# Side chain choices for a nanobody against an MqsA family antitoxin

The target was a type II toxin-antitoxin system MqsA family antitoxin from Chloroflexota, possibly just one domain of it. The modelled site consisted of several strands and nearby loops.

Target sequence: MNRCHFCKGKLSERMTTFLYEDDGQVWIICNVPAFVCEQCGEKEYTQETTHRVLTFLKHPSRPADILHVPTYDLASAL

The starting binder was a 114-residue nanobody (VHH) that could not be placed reliably on the target.

Starting sequence: QVQLVESGGGLVQVGGSLRLSCVVSGSFFSLFEVGWYRQAPGKRREMVADITSSGTAYYAGSVKGRFTISRDNAKKTSYLQMNNVKPEDTGVYYCRLSAGGSYWGQGTQVTVSS

This is the structural model for those sequences.
């Protein structure tokens, strides 16, 4: 088990929410395994896990939920 | 802006109980895991408990069976119920939201008196 790249704390494996952005689309995938630092709480995903998520997104199952997210342009306030 | 505010800390006698609350604002609270961490004087910060968006809880071995983490997504709040507290539970308790970034509260002090 590797140490946290940020703070050198111990890592433990547990389920997390993975946020992914690609081609103008945002994906939220729950229950993705990650190594989480017991000291600072940063999440680290293996290349294998990332690959599995991206493969899933090519032919995703029926979504559990759909969010409507507003977007803003800060420059428009000037 | 994501803000986390802990409350409920204080002085508690050995064997007693205390309930901590963490109110989160400015985020998609319901989608992300929430964790409780603690730091005693002269020690490194350590995870105490974590709860996923679906309600699955994880605990450090030192608190398992004594502490219970929960969440109320409608109130954007996580709770840490601390039962049968021990002197080694003394420290500052922080909540953490693991969203698009790492967000921490300012902490609440828990002191266990013998």

All structures and outcomes here were computed, and none was checked by experiment. Each mutant was built on the best design so far, the incumbent, and compared with it. Numbering runs sequentially along each chain and follows no antibody scheme.

## CDR3 and the tip of CDR2

Predicted affinity after S98Q stood below that of the starting design. Neither serine nor the longer glutamine at this CDR3 position gave a dependable pose, so contacts could not explain the drop.

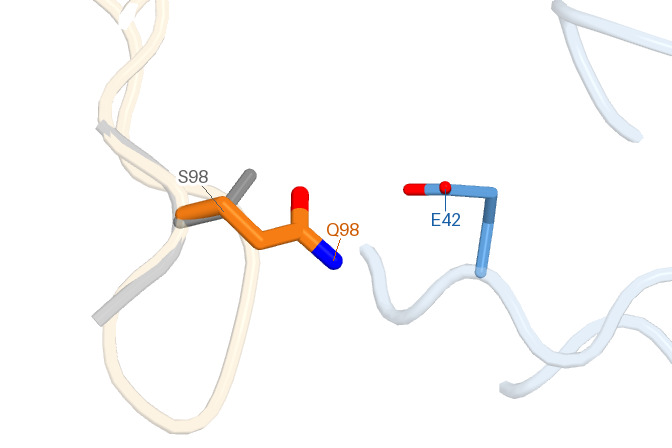
S98Q near target E42, with the old binder laid onto the new pose, the old side chain in gray, the new in orange and target residues in blue. The close-ups each come from a single predicted structure, whose polar contacts are dashed; the text goes by what most predictions agree on, which may be fewer bonds.

The mutant combining S98G and S102N was expected to bind more strongly than the starting design. A defined pose appeared, with the G98 backbone hydrogen bonding to target K43, while N102 bonded to the backbone of target C40 and rested against target G41. Glycine may have let CDR3 approach closely while asparagine supplied a polar anchor, but their contributions were not separated. The pair became the incumbent.

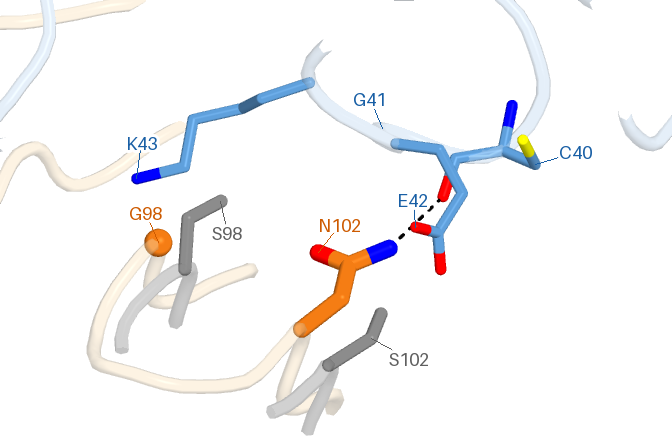
S98G and S102N beside target C40, G41, E42 and K43.

S54Q, in CDR2, made no real difference to modelled binding. Serine had hydrogen bonded to target N31, whereas glutamine only grazed target C30 and N31, suggesting that the bond was worth little. S54 stayed.

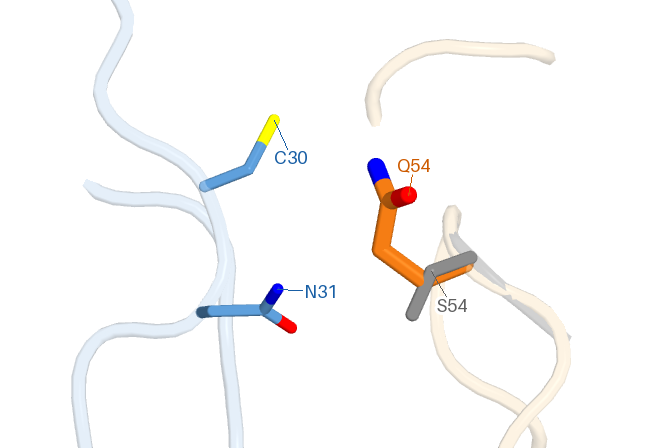
S54Q beside target C30 and N31.

With G98A included, the binder was predicted to track the incumbent closely. Alanine kept the backbone hydrogen bond to target K43, and binder N102 gained one to the backbone of target G41. There was apparently room for a methyl group, but without a clear benefit, glycine was retained.

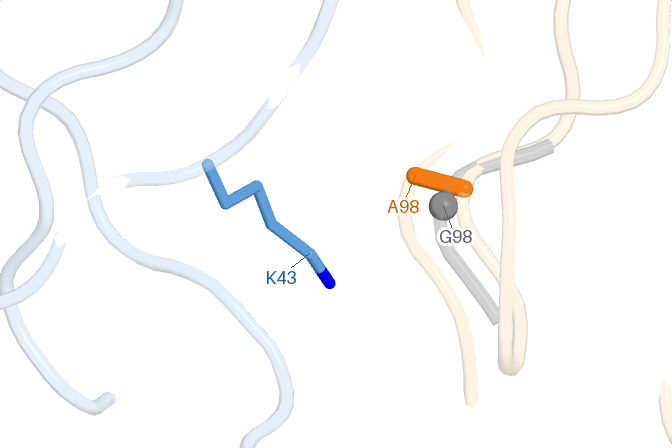
G98A beside target K43.

Computed affinity after G98N and N102L fell far below the incumbent's. The pose that had linked these positions to target C40, G41 and K43 became uncertain. Leucine's side chain cannot hydrogen bond, and asparagine added bulk at a close backbone contact, so either substitution could have been responsible.

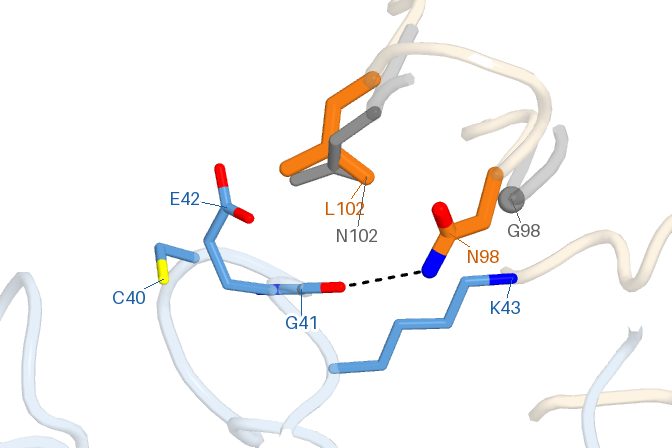
G98N and N102L with target C40, G41, E42 and K43.

## CDR1 and CDR2 along the target's R14 to T17 strand

The mutant carrying F32I and S54T was expected to bind more weakly than the incumbent. F32 in CDR1 had lain against target T17 and S54 had bonded to target N31, but the mutant had no trustworthy placement. The earlier tolerance of S54Q cast suspicion on the loss of the aromatic ring, without isolating it.

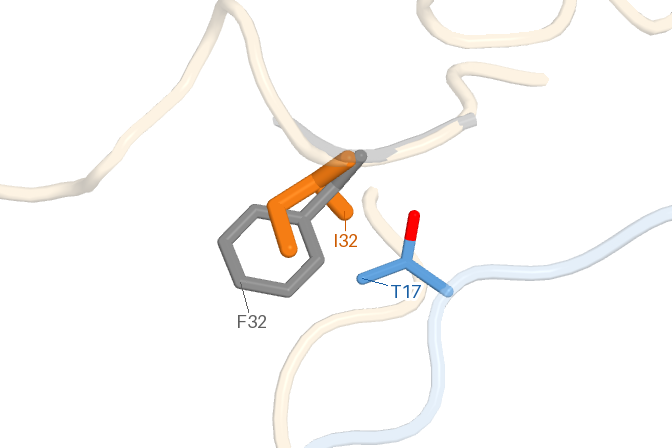
F32I beside target T17.

T52D, in CDR2, improved predicted binding and was carried forward. Aspartate packed against target M15 just as threonine had, so the contacts did not explain the gain. One possibility was that a negative charge suited the neighbourhood of target R14, although no salt bridge from D52 was seen.

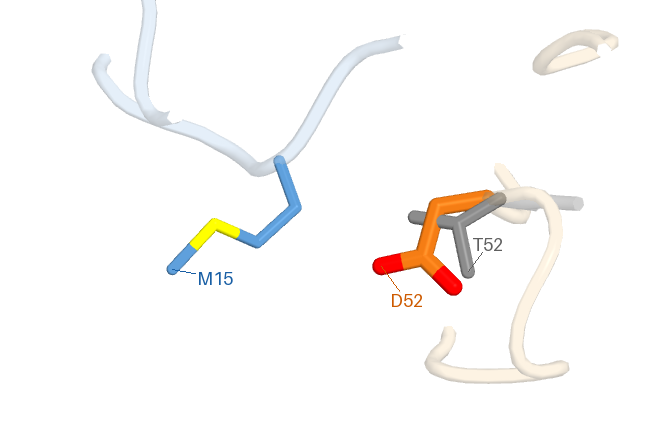
T52D beside target M15.

With L31I in CDR1, the binder was computed to match the new incumbent. Both isomers made a backbone hydrogen bond to target T17 and packed against target I28. Binder F32 gained contact with target L19, but this brought no clear advantage, and the substitution was not kept.

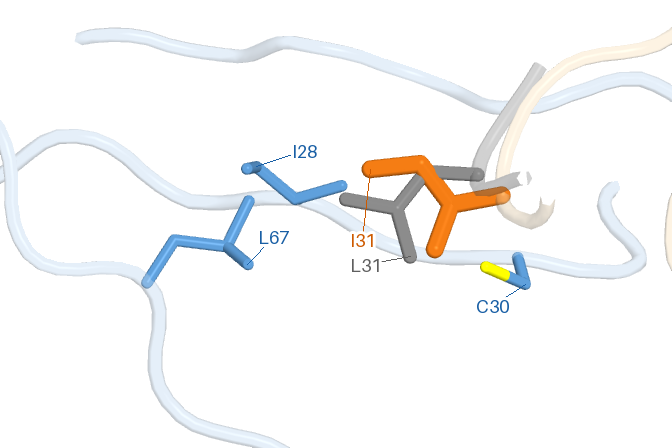
L31I with target I28, C30 and L67.

## Contacts around target G41, T17 and R14

Predicted affinity after R96V, in CDR3, stood far below the incumbent's. Arginine had packed against target G41 and hydrogen bonded to its backbone, despite lying near the positive charge of target R14. Valine removed that repulsion, yet left no reliable pose. The reach and hydrogen bonding of arginine probably outweighed its electrostatic cost.

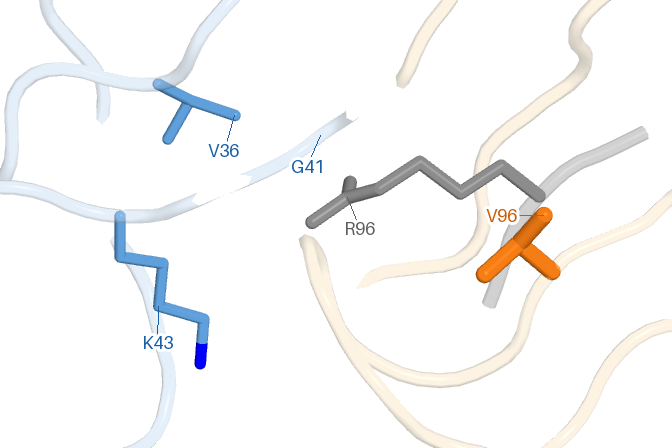
R96V with target V36, G41 and K43.

The mutant pairing F32L with S53Y was expected to bind far more weakly than the incumbent. F32 had packed against target T17, while S53 in CDR2 had only brushed target T17, C30 and N31. Afterwards the binder could not be placed with confidence. Losing one ring or crowding in another could each have accounted for that.

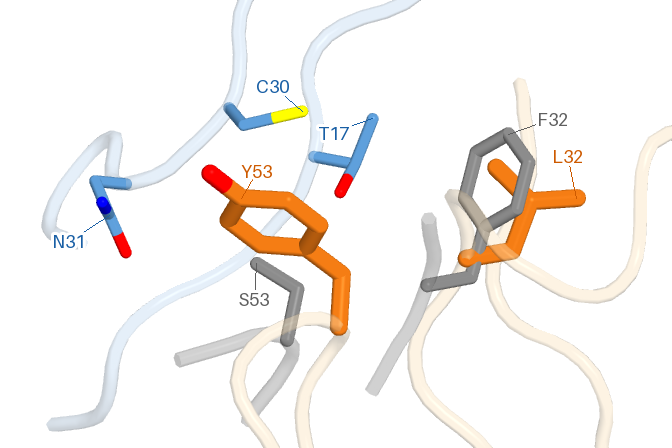
F32L and S53Y with target T17, C30 and N31.

F32S together with N102T made modelled binding worse. Serine scarcely reached target T17, where the ring had packed. N102 had by then been bonding to target E42 and the backbones of target C40 and G41, and threonine kept only the G41 bond. Binder L31 gained contact with target C30, but D50 lost its salt bridge to target R14 and G98 its bond to target K43. The two shorter side chains seemed to have unsettled the wider interface.

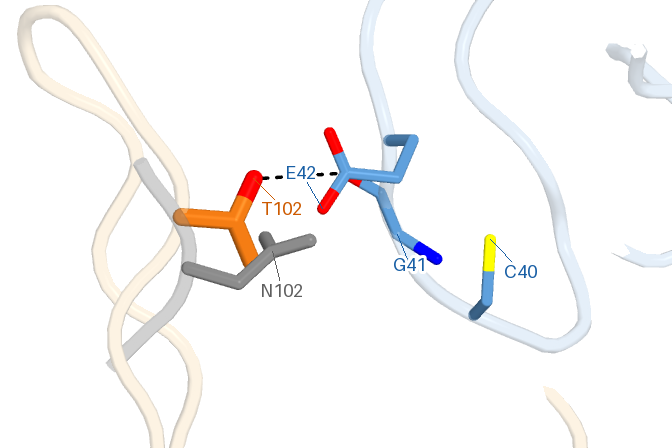
N102T with target C40, G41 and E42.

With S54R and R96H included, the binder was predicted to underperform the incumbent. Position 54 only skimmed target N31 before and after. Histidine at 96 lost the hydrogen bond to target G41 and hardly met that residue, although binder F32 picked up target L19. The change at 96 was the likelier cause, consistent with R96V.

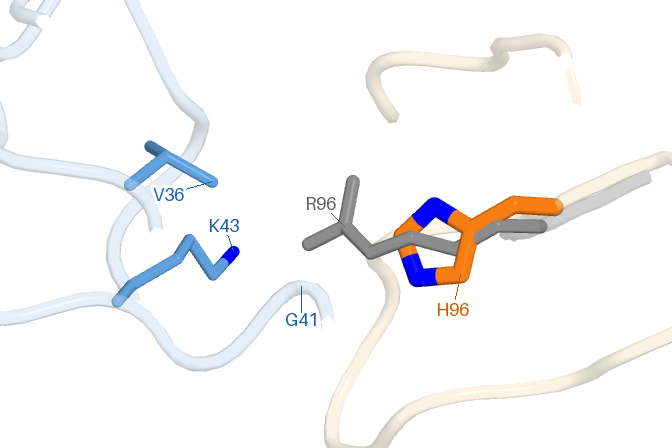
R96H with target V36, G41 and K43.

Computed affinity after D50W, in CDR2, was lower than the incumbent's. Aspartate had packed against target R14 and formed a salt bridge with it, whereas tryptophan gave no settled pose. A large neutral ring presumably could not stand in for that charge pair.

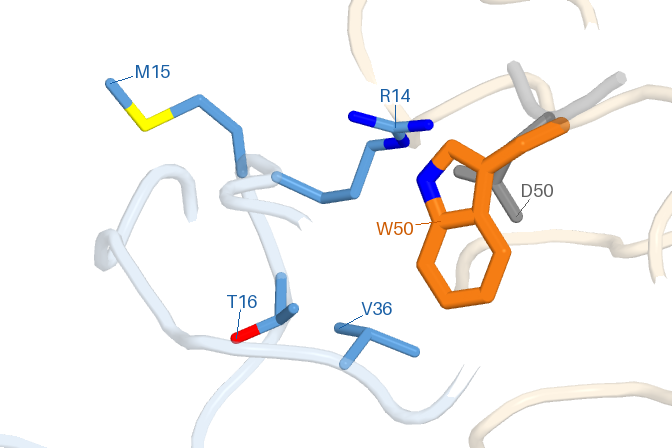
D50W with target R14, M15, T16 and V36.

## CDR1 against target T17 and I28

The F32L single mutant was expected to bind far more weakly than the incumbent. Packing against target T17 gave way to an uncertain pose, so this substitution was damaging even without S53Y. Since leucine is also hydrophobic, the position seemed to need the size or flat face of phenylalanine.

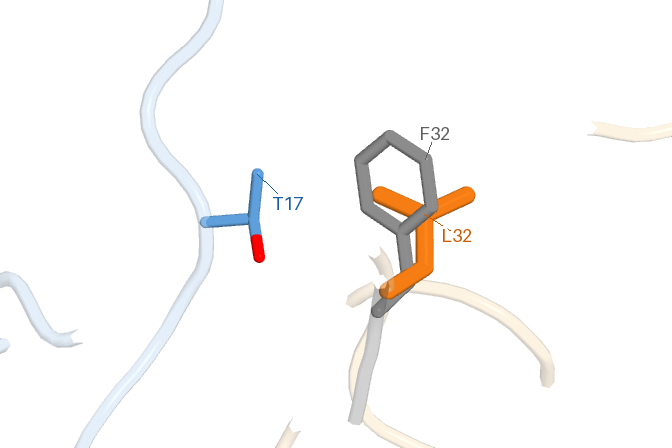
F32L beside target T17.

L31P made predicted binding far better and entered the incumbent. Proline kept the backbone hydrogen bond to target T17 and the packing against target I28, and also reached target L67. Binder F28 gained contact with target V69, while R96 came near another positive charge, target K43. Proline restricts the backbone, so it may have held CDR1 in a shape suited to this hydrophobic patch, as leucine and isoleucine had not.

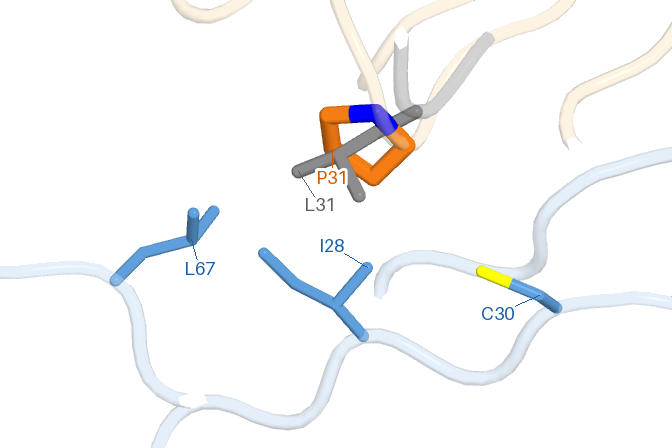
L31P with target I28, C30 and L67.

## Polar contacts at target C40, M15 and R14

With N102F included, the binder was predicted to fall short of the incumbent. Phenylalanine leaned on target E42, giving up the hydrogen bond to target C40 and the packing against target G41. Binder P31 also lost target L67. R96 was no longer close to target R14 or K43, but that relief apparently did not repay the losses.

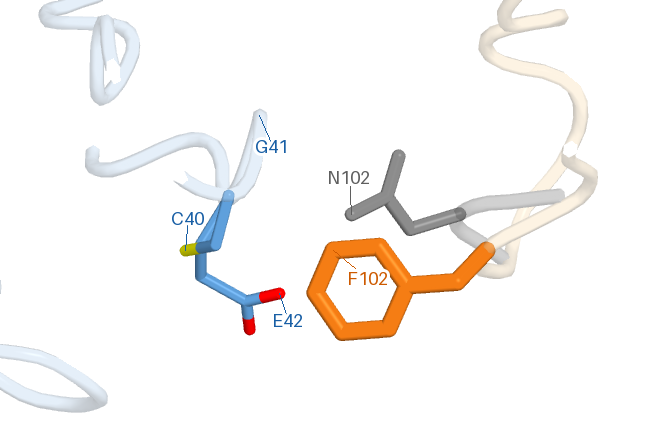
N102F with target C40, G41 and E42.

Modelled affinity after Y58Q, in CDR2, stood below the incumbent's. Glutamine still packed against target R14 but lacked tyrosine's hydrogen bond to the backbone of target M15, plausibly because it was too short. Binder R96 again lost its proximity to target R14 without rescuing the design.

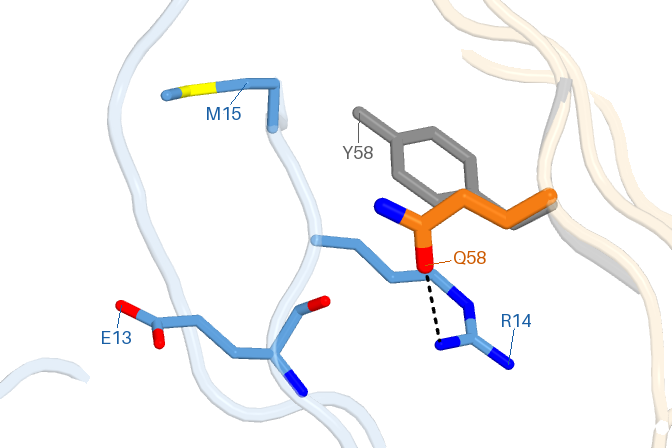
Y58Q with target E13, R14 and M15.

The mutant with D50Q and S54H was expected to bind far more weakly than the incumbent. Glutamine preserved packing against target R14 but lost the salt bridge, and binder R96 no longer lay near that arginine. Histidine at 54 made only glancing contact with target C30 and N31, much as serine had with N31. The missing negative charge was the most plausible cause, though D50Q was not tested alone.

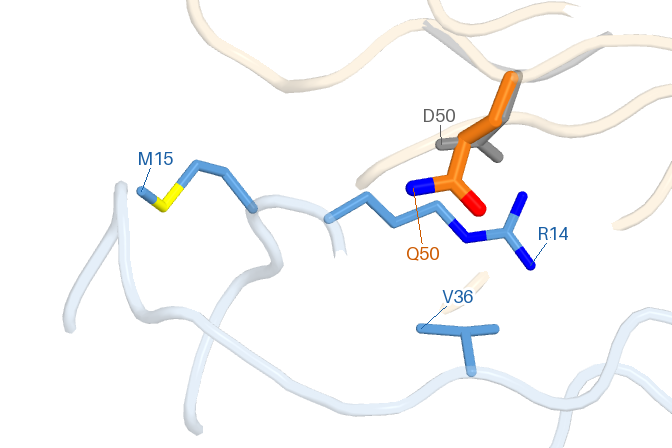
D50Q with target R14, M15 and V36.

## The interface as a whole

The best design carried L31P, T52D, S98G and S102N. It was predicted to bind far better than the start, with moderate confidence in its modelled interface.

Final sequence: QVQLVESGGGLVQVGGSLRLSCVVSGSFFSPFEVGWYRQAPGKRREMVADIDSSGTAYYAGSVKGRFTISRDNAKKTSYLQMNNVKPEDTGVYYCRLGAGGNYWGQGTQVTVSS

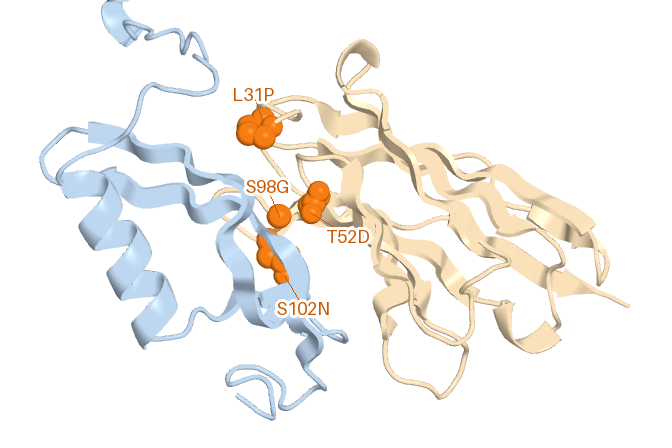
The final complex, with the target in pale blue, the binder in pale orange and side chains that differ from the start as orange spheres.

Several contacts in this model were never probed by substitution. Binder E33 formed a salt bridge with target K43, and the binder's framework residues Y37, R44, R45, M47 and W104 gathered around the target's C37 to G41 segment.

Among the binder positions tested, the predictions favored proline at 31 against target I28 and L67, and phenylalanine at 32 over target T17. In CDR2 they favored aspartate at 50 to pair with target R14, aspartate at 52, and tyrosine at 58 to reach the backbone of target M15, while position 54 appeared peripheral. In CDR3 they favored arginine at 96 and asparagine at 102 for hydrogen bonds to the target backbone, with glycine or alanine at 98.

The predictions argued against trading the ring at 32 for a smaller side chain, neutralizing 50, putting larger side chains at 98 or making 102 hydrophobic. They also argued against removing R96 merely because it sat near like charges on the target.